Residue replacements in a minibinder against ZraP

The target was the signaling pathway modulator ZraP from Xanthomonadales.

Target sequence: MKTTFLMMLLAVSTTTAATETPSTYAGEQTREIKALSPERVAGLLAGAGLGLAKAAELNRYPGPMHVLELAADLGLSDEQVEATRALRAEVVSNAKALGAELVAAETELDALFRSGEASTSRVDELVQSIGALEARLRAVHLNAHVAQRDVLTAEQVERYVQLRGYGDSHDHHGHHRHHNHHH

Starting binder sequence: DDEQEELFEEFVREHVQEYLDRSELKKFEKFFEKAYEERRRKGIKTPFTEEEMRQIFIEFLPLMV

Structure prediction before any mutation:
Amino acid sequence: MKTTFLMMLLAVSTTTAATETPSTYAGEQTREIKALSPERVAGLLAGAGLGLAKAAELNRYPGPMHVLELAADLGLSDEQVEATRALRAEVVSNAKALGAELVAAETELDALFRSGEASTSRVDELVQSIGALEARLRAVHLNAHVAQRDVLTAEQVERYVQLRGYGDSHDHHGHHRHHNHHH
Amino acid sequence: DDEQEELFEEFVREHVQEYLDRSELKKFEKFFEKAYEERRRKGIKTPFTEEEMRQIFIEFLPLMV
């Protein structure tokens, strides 16, 4: 019984021809879409933000998701809550649709190379389509932040900035909340 | 316990942190802790593998939106 476990450990130790470091791509050749991590595919299909609205978030344009989470602390009216929920629902719906199109386009690009018959004209066409989808997806997230700021008062925006830890009160906070870069 | 925490921190550093802001990371941490508690309740004493942690993150992403 215990001898069997020892034999399994010996089988693992046969491994090591580590005279050369494999490519940083090693292991990725088995992915469904080789250029996209499973994490990125899942995020695109879920309509997740994936950091796409960072330019808005860090420049005093709050996003609907975190505004809803902070609704009580921000003192949102019922009308502001409903408007924010509508924005969130619209963003998620549009981001899911574009995310699915982007995954499909990347799948097509992967299939083109797998076929062995890629041409520069086909690559250019697919990459331009992918680029346009990426731009539209990022715009969906950024424009949600633009619309969200219009729902809030200036005081609520300022409160949001402080609650999220982006704040700069008086000449710059001397608190432990120094310029943390938001990921 | 400590082994699982170290493996989780490495997983986050390598596969997660570029996709989540700090507050979203805290939500993922709580989601992960719940999954780990369930693993322990089922009597499984080994840490999650990288693939298991990946699956947990993939399950988390729709909940974040």

All structures and binding changes were computed, not measured, and reflect how a predictive model judged each variant's interface.

The first variant, L20->S with D21->E, came out far behind the starting design in the prediction. In the binder's loop between helices 1 and 2, L20 had no stable target contact, whereas D21 hydrogen-bonded to target H66 and formed a salt bridge with target R164. Glutamate keeps the charge but is one carbon longer, which may have spoiled that geometry. The variant could not be placed reliably, however, and serine may also have altered the loop.

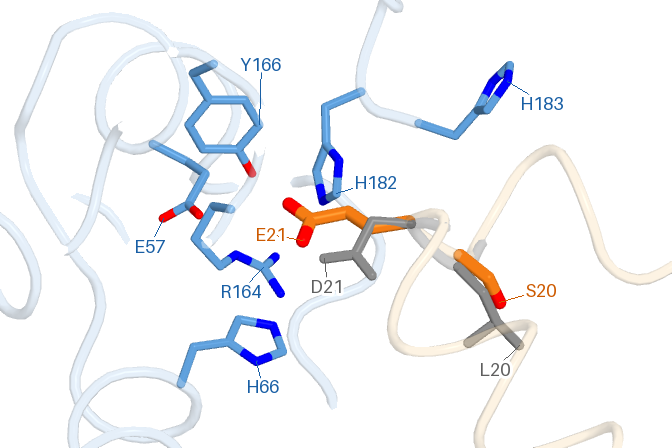
D21->E and L20->S overlaid on the earlier pose near target H66 and R164, with old side chains in gray, new ones in orange and target residues in blue. Here and below, any dashes link polar atoms that lie close in one sampled model; the text counts only contacts that most of the models share.

Combining R22->L, E24->T and L61->Y was predicted to diminish binding sharply. On binder helix 2, R22 had made no lasting contact and E24 only grazed target H66, while L61 on helix 3 packed against target A42. No dependable pose emerged. A tyrosine ring may be too bulky for that spot on the target helix, although its effect was not separated from the others.

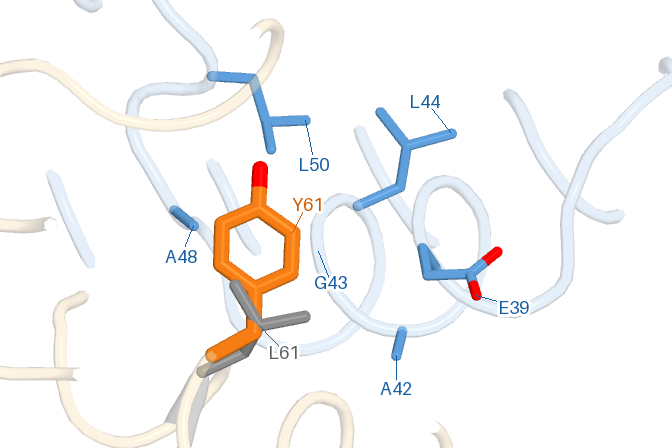
L61->Y overlaid on the earlier pose beside target A42 and G43.

With Y19->A and S23->A, the binder fell far behind in the prediction. Y19, on helix 1, had hydrogen-bonded to target S37 and packed against target E39, R40 and L50, and S23, on helix 2, had hydrogen-bonded to target R164. Alanine offers neither hydroxyl and little of the tyrosine's surface, which plausibly explains why the binding mode became uncertain.

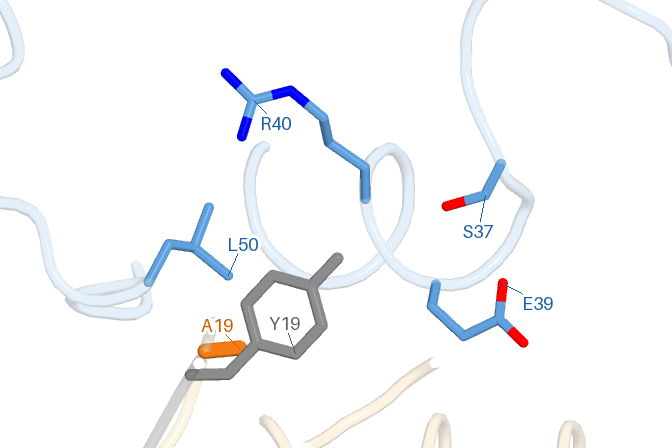
Y19->A with target S37, E39, R40 and L50.

The pair E18->Y and K27->R was predicted to diminish binding. Binder E18 had no persistent partner, and K27, on helix 2, formed a salt bridge with target E69. Arginine could in principle keep that bridge, so the contacts did not explain the loss, and the variant's pose was too uncertain to interpret.

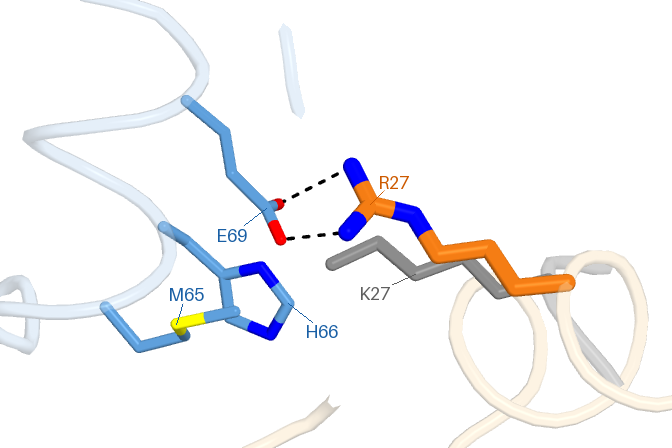
K27->R with target M65, H66 and E69.

Introducing F11->Y and S23->A was predicted to boost binding greatly. On binder helix 1, F11 had only brushed target E39, but Y11 packed against it and donated a hydrogen bond, a natural role for a phenolic hydroxyl beside a carboxylate. A23 lost the serine's hydrogen bond and just grazed target R164. Elsewhere, binder L61 gained packing on target G43, while Y19 lost its bond to target S37 and its packing on E39. The new hydroxyl was the likeliest source of the gain, though it was not tested alone. Because S23->A was tolerated here, Y19->A probably caused the earlier loss with two alanines. This variant became the working design.

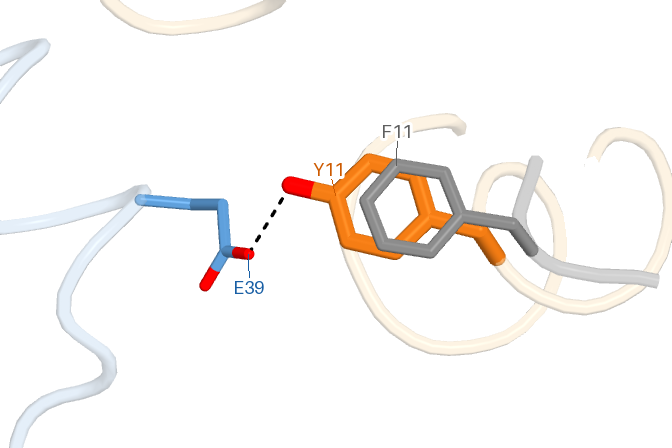
F11->Y with target E39.

A variant carrying Y19->Q, D21->E and R54->M came out far behind the working design in the prediction and had no convincing pose. Binder Y19 had packed on target R40 and L50, and D21 had paired with target R164 despite the nearby like charge of target E57. R54, on helix 3, had packed on target P38 and E39 and formed a salt bridge with the latter. The replacements thus made a packing residue more polar, lengthened an acid and removed a positive charge, any of which could have contributed.

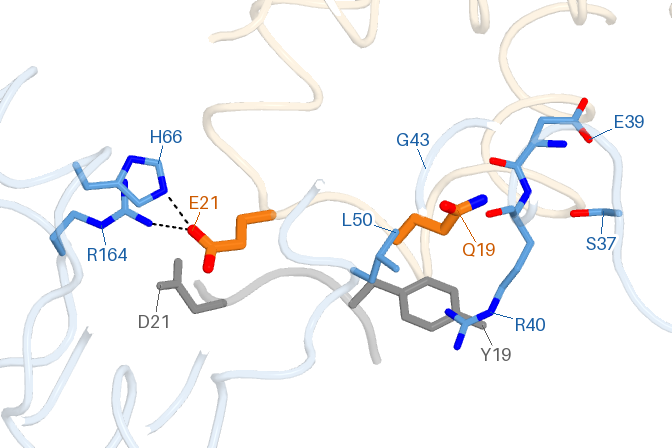
Y19->Q and D21->E with target R40, L50, H66 and R164.

Predicted binding also dropped steeply with D21->L and F57->I. Leucine removed any repulsion between binder D21 and target E57, but it could not form the salt bridge with target R164. On binder helix 3, isoleucine replaced a flat ring that had rested on target E39. No reliable complex was obtained, so relieving the repulsion apparently did not make up for the other changes.

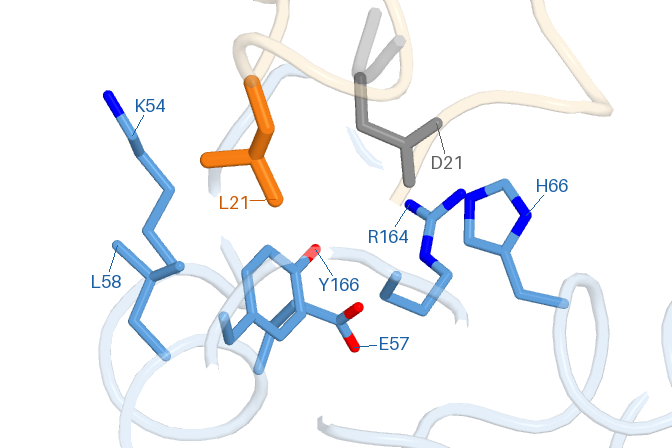
D21->L with target E57, H66 and R164.

The variant with Y19->L and K27->M came out ahead in the prediction. Binder L19 preserved the tyrosine's packing on target R40 and L50 and also reached E39. Leucine seemed well matched to this patch, formed by another leucine and, presumably, the carbon stems of two charged side chains. M27 exchanged the salt bridge with target E69 for packing on the same residue, and binder M64 gained a backbone hydrogen bond to target R88. Both replacements were carried into the working design.

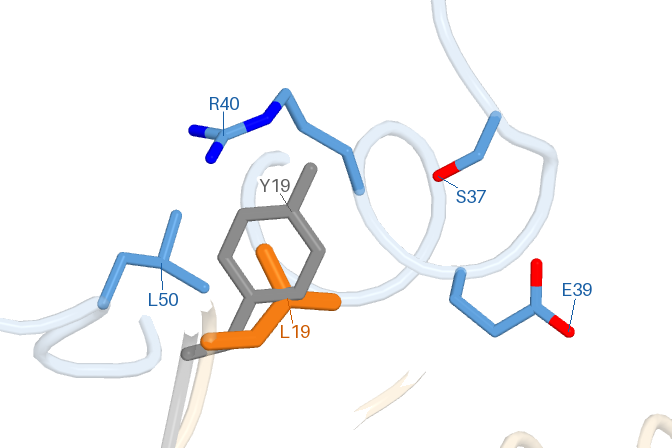
Y19->L with target E39, R40 and L50.

Together, H15->K and M64->N were predicted to diminish binding severely. H15, on binder helix 1, had packed on target E39, and M64, at the end of helix 3, had made the backbone bond to target R88. Lysine might seem a good partner for glutamate, yet the model found no trustworthy pose. Binder R54 already paired with E39, so a second long cation may have been unwelcome. Asparagine, a poor helix former, may also have disturbed the backbone at position 64.

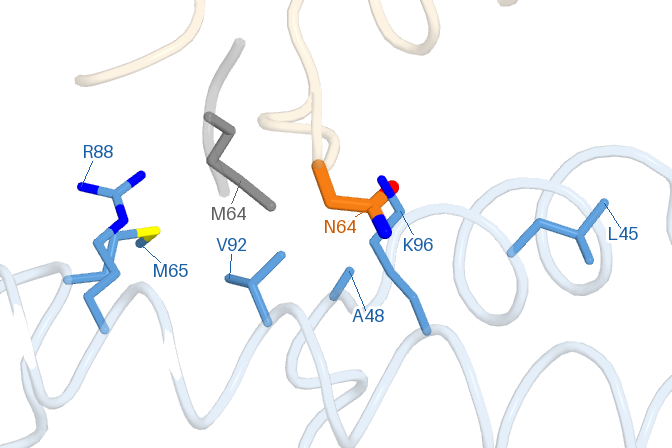
M64->N overlaid on the earlier pose near target M65, R88 and V92.

The replacements A23->T, P62->M and M64->D left the binder far behind in the prediction. It adopted a different pose, in which T23 lost the alanine's slight contacts with target H66 and R164. Binder M62 packed on target A46 and A48, where proline had only skimmed A46, but D64 lacked the backbone bond to target R88 and merely brushed G49 and G51. The added packing at position 62 seemingly did not compensate for the rearrangement.

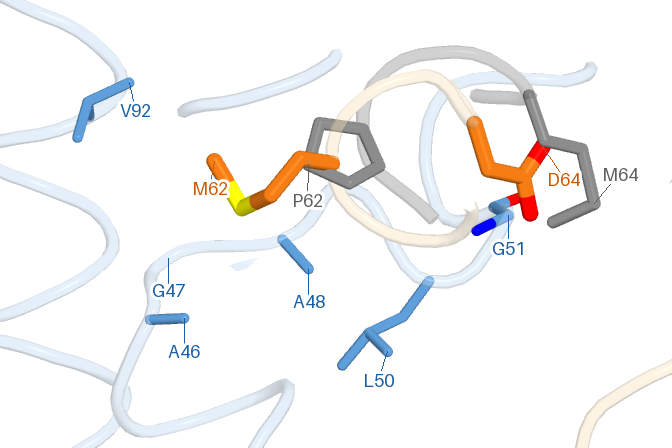
M64->D and P62->M near target A46, A48 and G51, with the old binder overlaid on the new pose.

Predicted binding was essentially unchanged by A23->S and V65->T. Binder S23 restored the hydrogen bond to target R164. At the binder's C-terminus, T65 kept the valine's packing on target A48 and backbone bond to R88, lost its packing on V92, and added a hydrogen bond to the target backbone at A46. The new polar contacts may only have offset the lost packing and the cost of shedding water. The working design was retained.

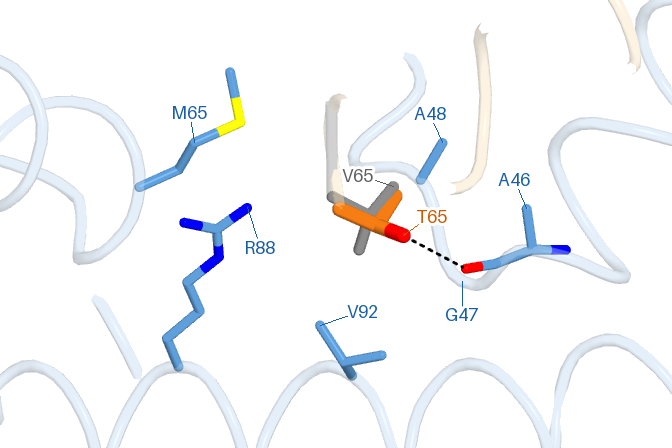
V65->T with target A46, A48, R88 and V92.

When D21->G was paired with L63->Q, the variant came out behind in the prediction. Glycine lost the hydrogen bond from binder D21 to target H66, while Q63, on helix 3, grazed target M65 as well as the R88 that leucine had brushed. The pose shifted: binder L61 gained packing on target A46, but E24 lost its packing on target M65 and M64 lost its backbone bond to R88. Removing the aspartate probably loosened the loop's hold on the target.

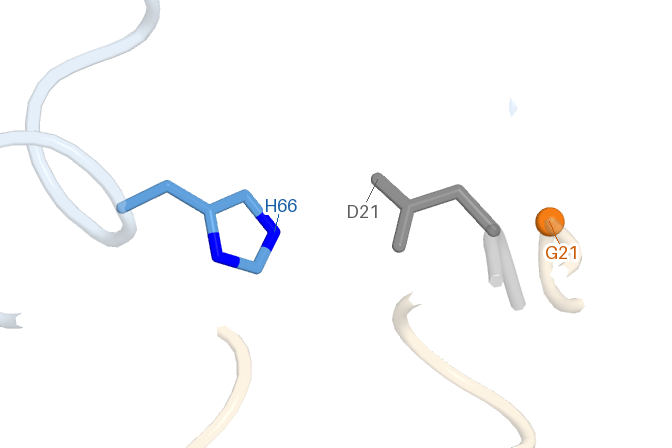
D21->G with target H66.

A large predicted loss of binding followed H15->K, E24->Y and F57->N. Binder H15 and F57 had both packed on target E39, and E24 had lain against target M65 and H66. The variant had no well-defined pose. Exchanging two rings for flexible or small polar side chains may have dismantled the packing around E39, although the bulk of Y24 could also have interfered.

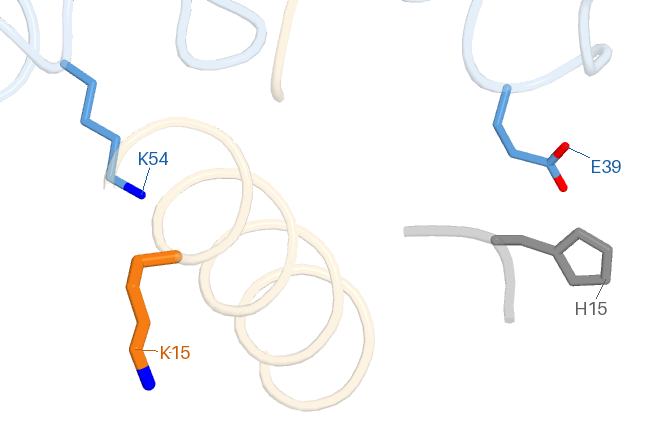
H15->K overlaid on the earlier pose near target E39 and K54.

The combination Y11->F, L19->F and L63->Q came out far behind in the prediction, with no credible placement on the target. Binder F11 lacked the hydroxyl that had bonded to target E39, F19 put a rigid ring where leucine had fitted against target E39, R40 and L50, and Q63 replaced a residue that scarcely met the target. Since an aromatic residue had been accommodated at position 19 before, the missing hydroxyl was the stronger suspect.

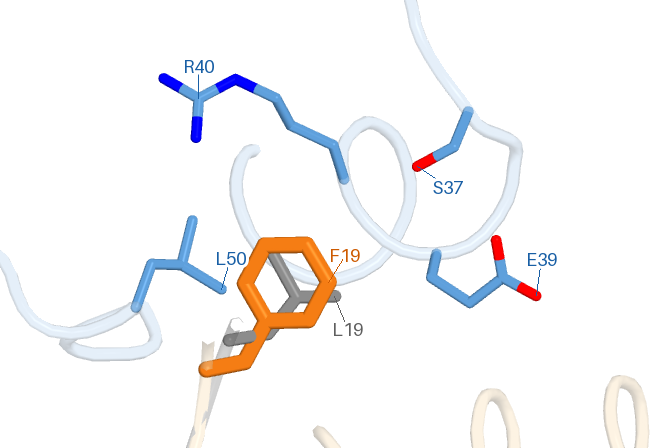
L19->F with target E39, R40 and L50.

Making H15->K, E24->N and M64->V was likewise predicted to diminish binding greatly, and the pose was unresolved. The original binder residues had supplied packing on target E39, packing on target M65 and H66, and the backbone bond to target R88, respectively. Every variant containing K15 had now fared poorly, but each also changed E24 or M64, so lysine could not be blamed alone.

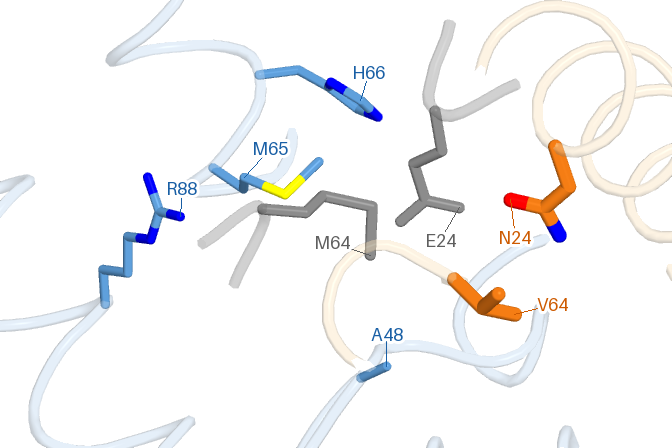
M64->V and E24->N overlaid on the earlier pose near target M65, H66 and R88.

The variant with R54->S and L63->Q came out about level in the prediction. Binder S54 gave up the arginine's salt bridge and its packing on target P38 and E39 but hydrogen-bonded to E39, and Q63 had no consistent contact. Packing on target M65 passed from binder E24 to M27. A neutral hydrogen-bond donor therefore appeared sufficient at position 54, and L63->Q seemed an unlikely cause of the earlier losses. Neither replacement was kept.

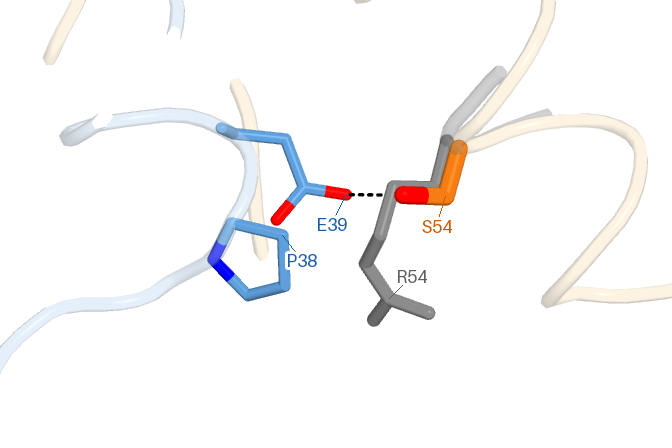
R54->S with target P38 and E39.

The set H15->N, R22->A and L61->A was predicted to boost binding. Binder N15 still packed on target E39 and A61 still packed on target A42, while A22 lost the arginine's glancing contact with target R164. The backbone bond from binder M64 to target R88 also disappeared. These contacts did not explain the gain, but removing a positive charge near R164 or letting smaller side chains approach the target helix more closely may have helped. All three replacements entered the working design.

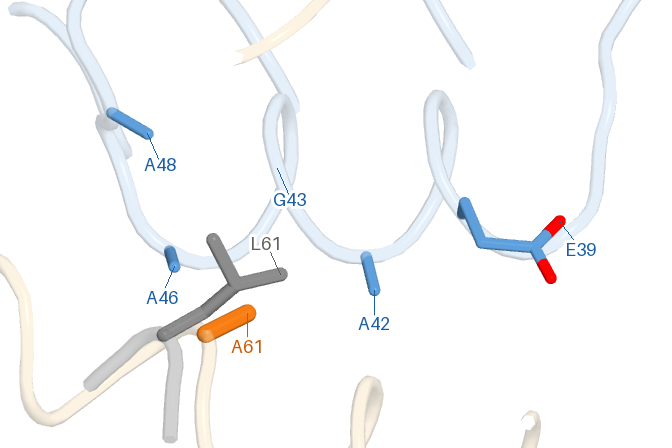
L61->A with target A42, G43 and A46.

This design was the best overall and came out far ahead of the start in the prediction, with a confidently modelled interface. It carried F11->Y, H15->N, Y19->L, R22->A, S23->A, K27->M and L61->A.

Final binder sequence: DDEQEELFEEYVRENVQELLDAAELKMFEKFFEKAYEERRRKGIKTPFTEEEMRQIFIEFAPLMV

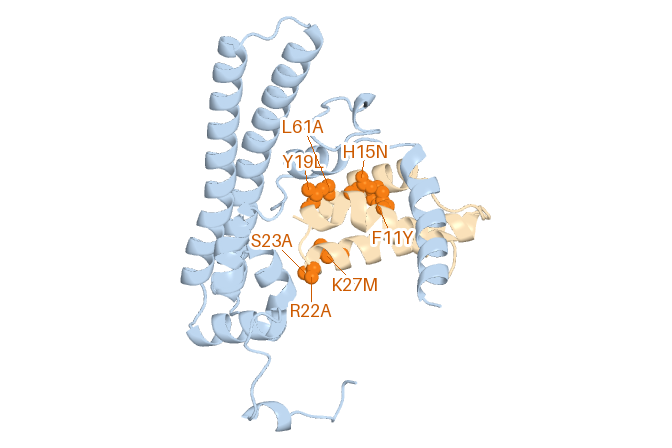
The final complex, with the target in pale blue, the binder in pale orange and side chains that differ from the start as orange spheres.

The predictions favored a binder that surrounded target E39, using tyrosine at position 11 for a hydrogen bond, a compact neutral residue at 15, phenylalanine at 57 and a donor such as arginine or serine at 54. They favored leucine at binder position 19 against target R40 and L50, and aspartate at 21 to engage target H66 and R164. Target A42 was suited by nonpolar packing from binder I58 and a small residue at 61, and valine or threonine at 65 served to contact target A48 while bonding through the backbone to R88. The hydrogen bond from binder position 23 and the salt bridge from 27 appeared dispensable. Although replacements were always tested in groups, the predictions argued against replacing binder D21, E24, F57 or M64, removing the Y11 hydroxyl, or introducing lysine at 15, alanine or glutamine at 19, or tyrosine at 61.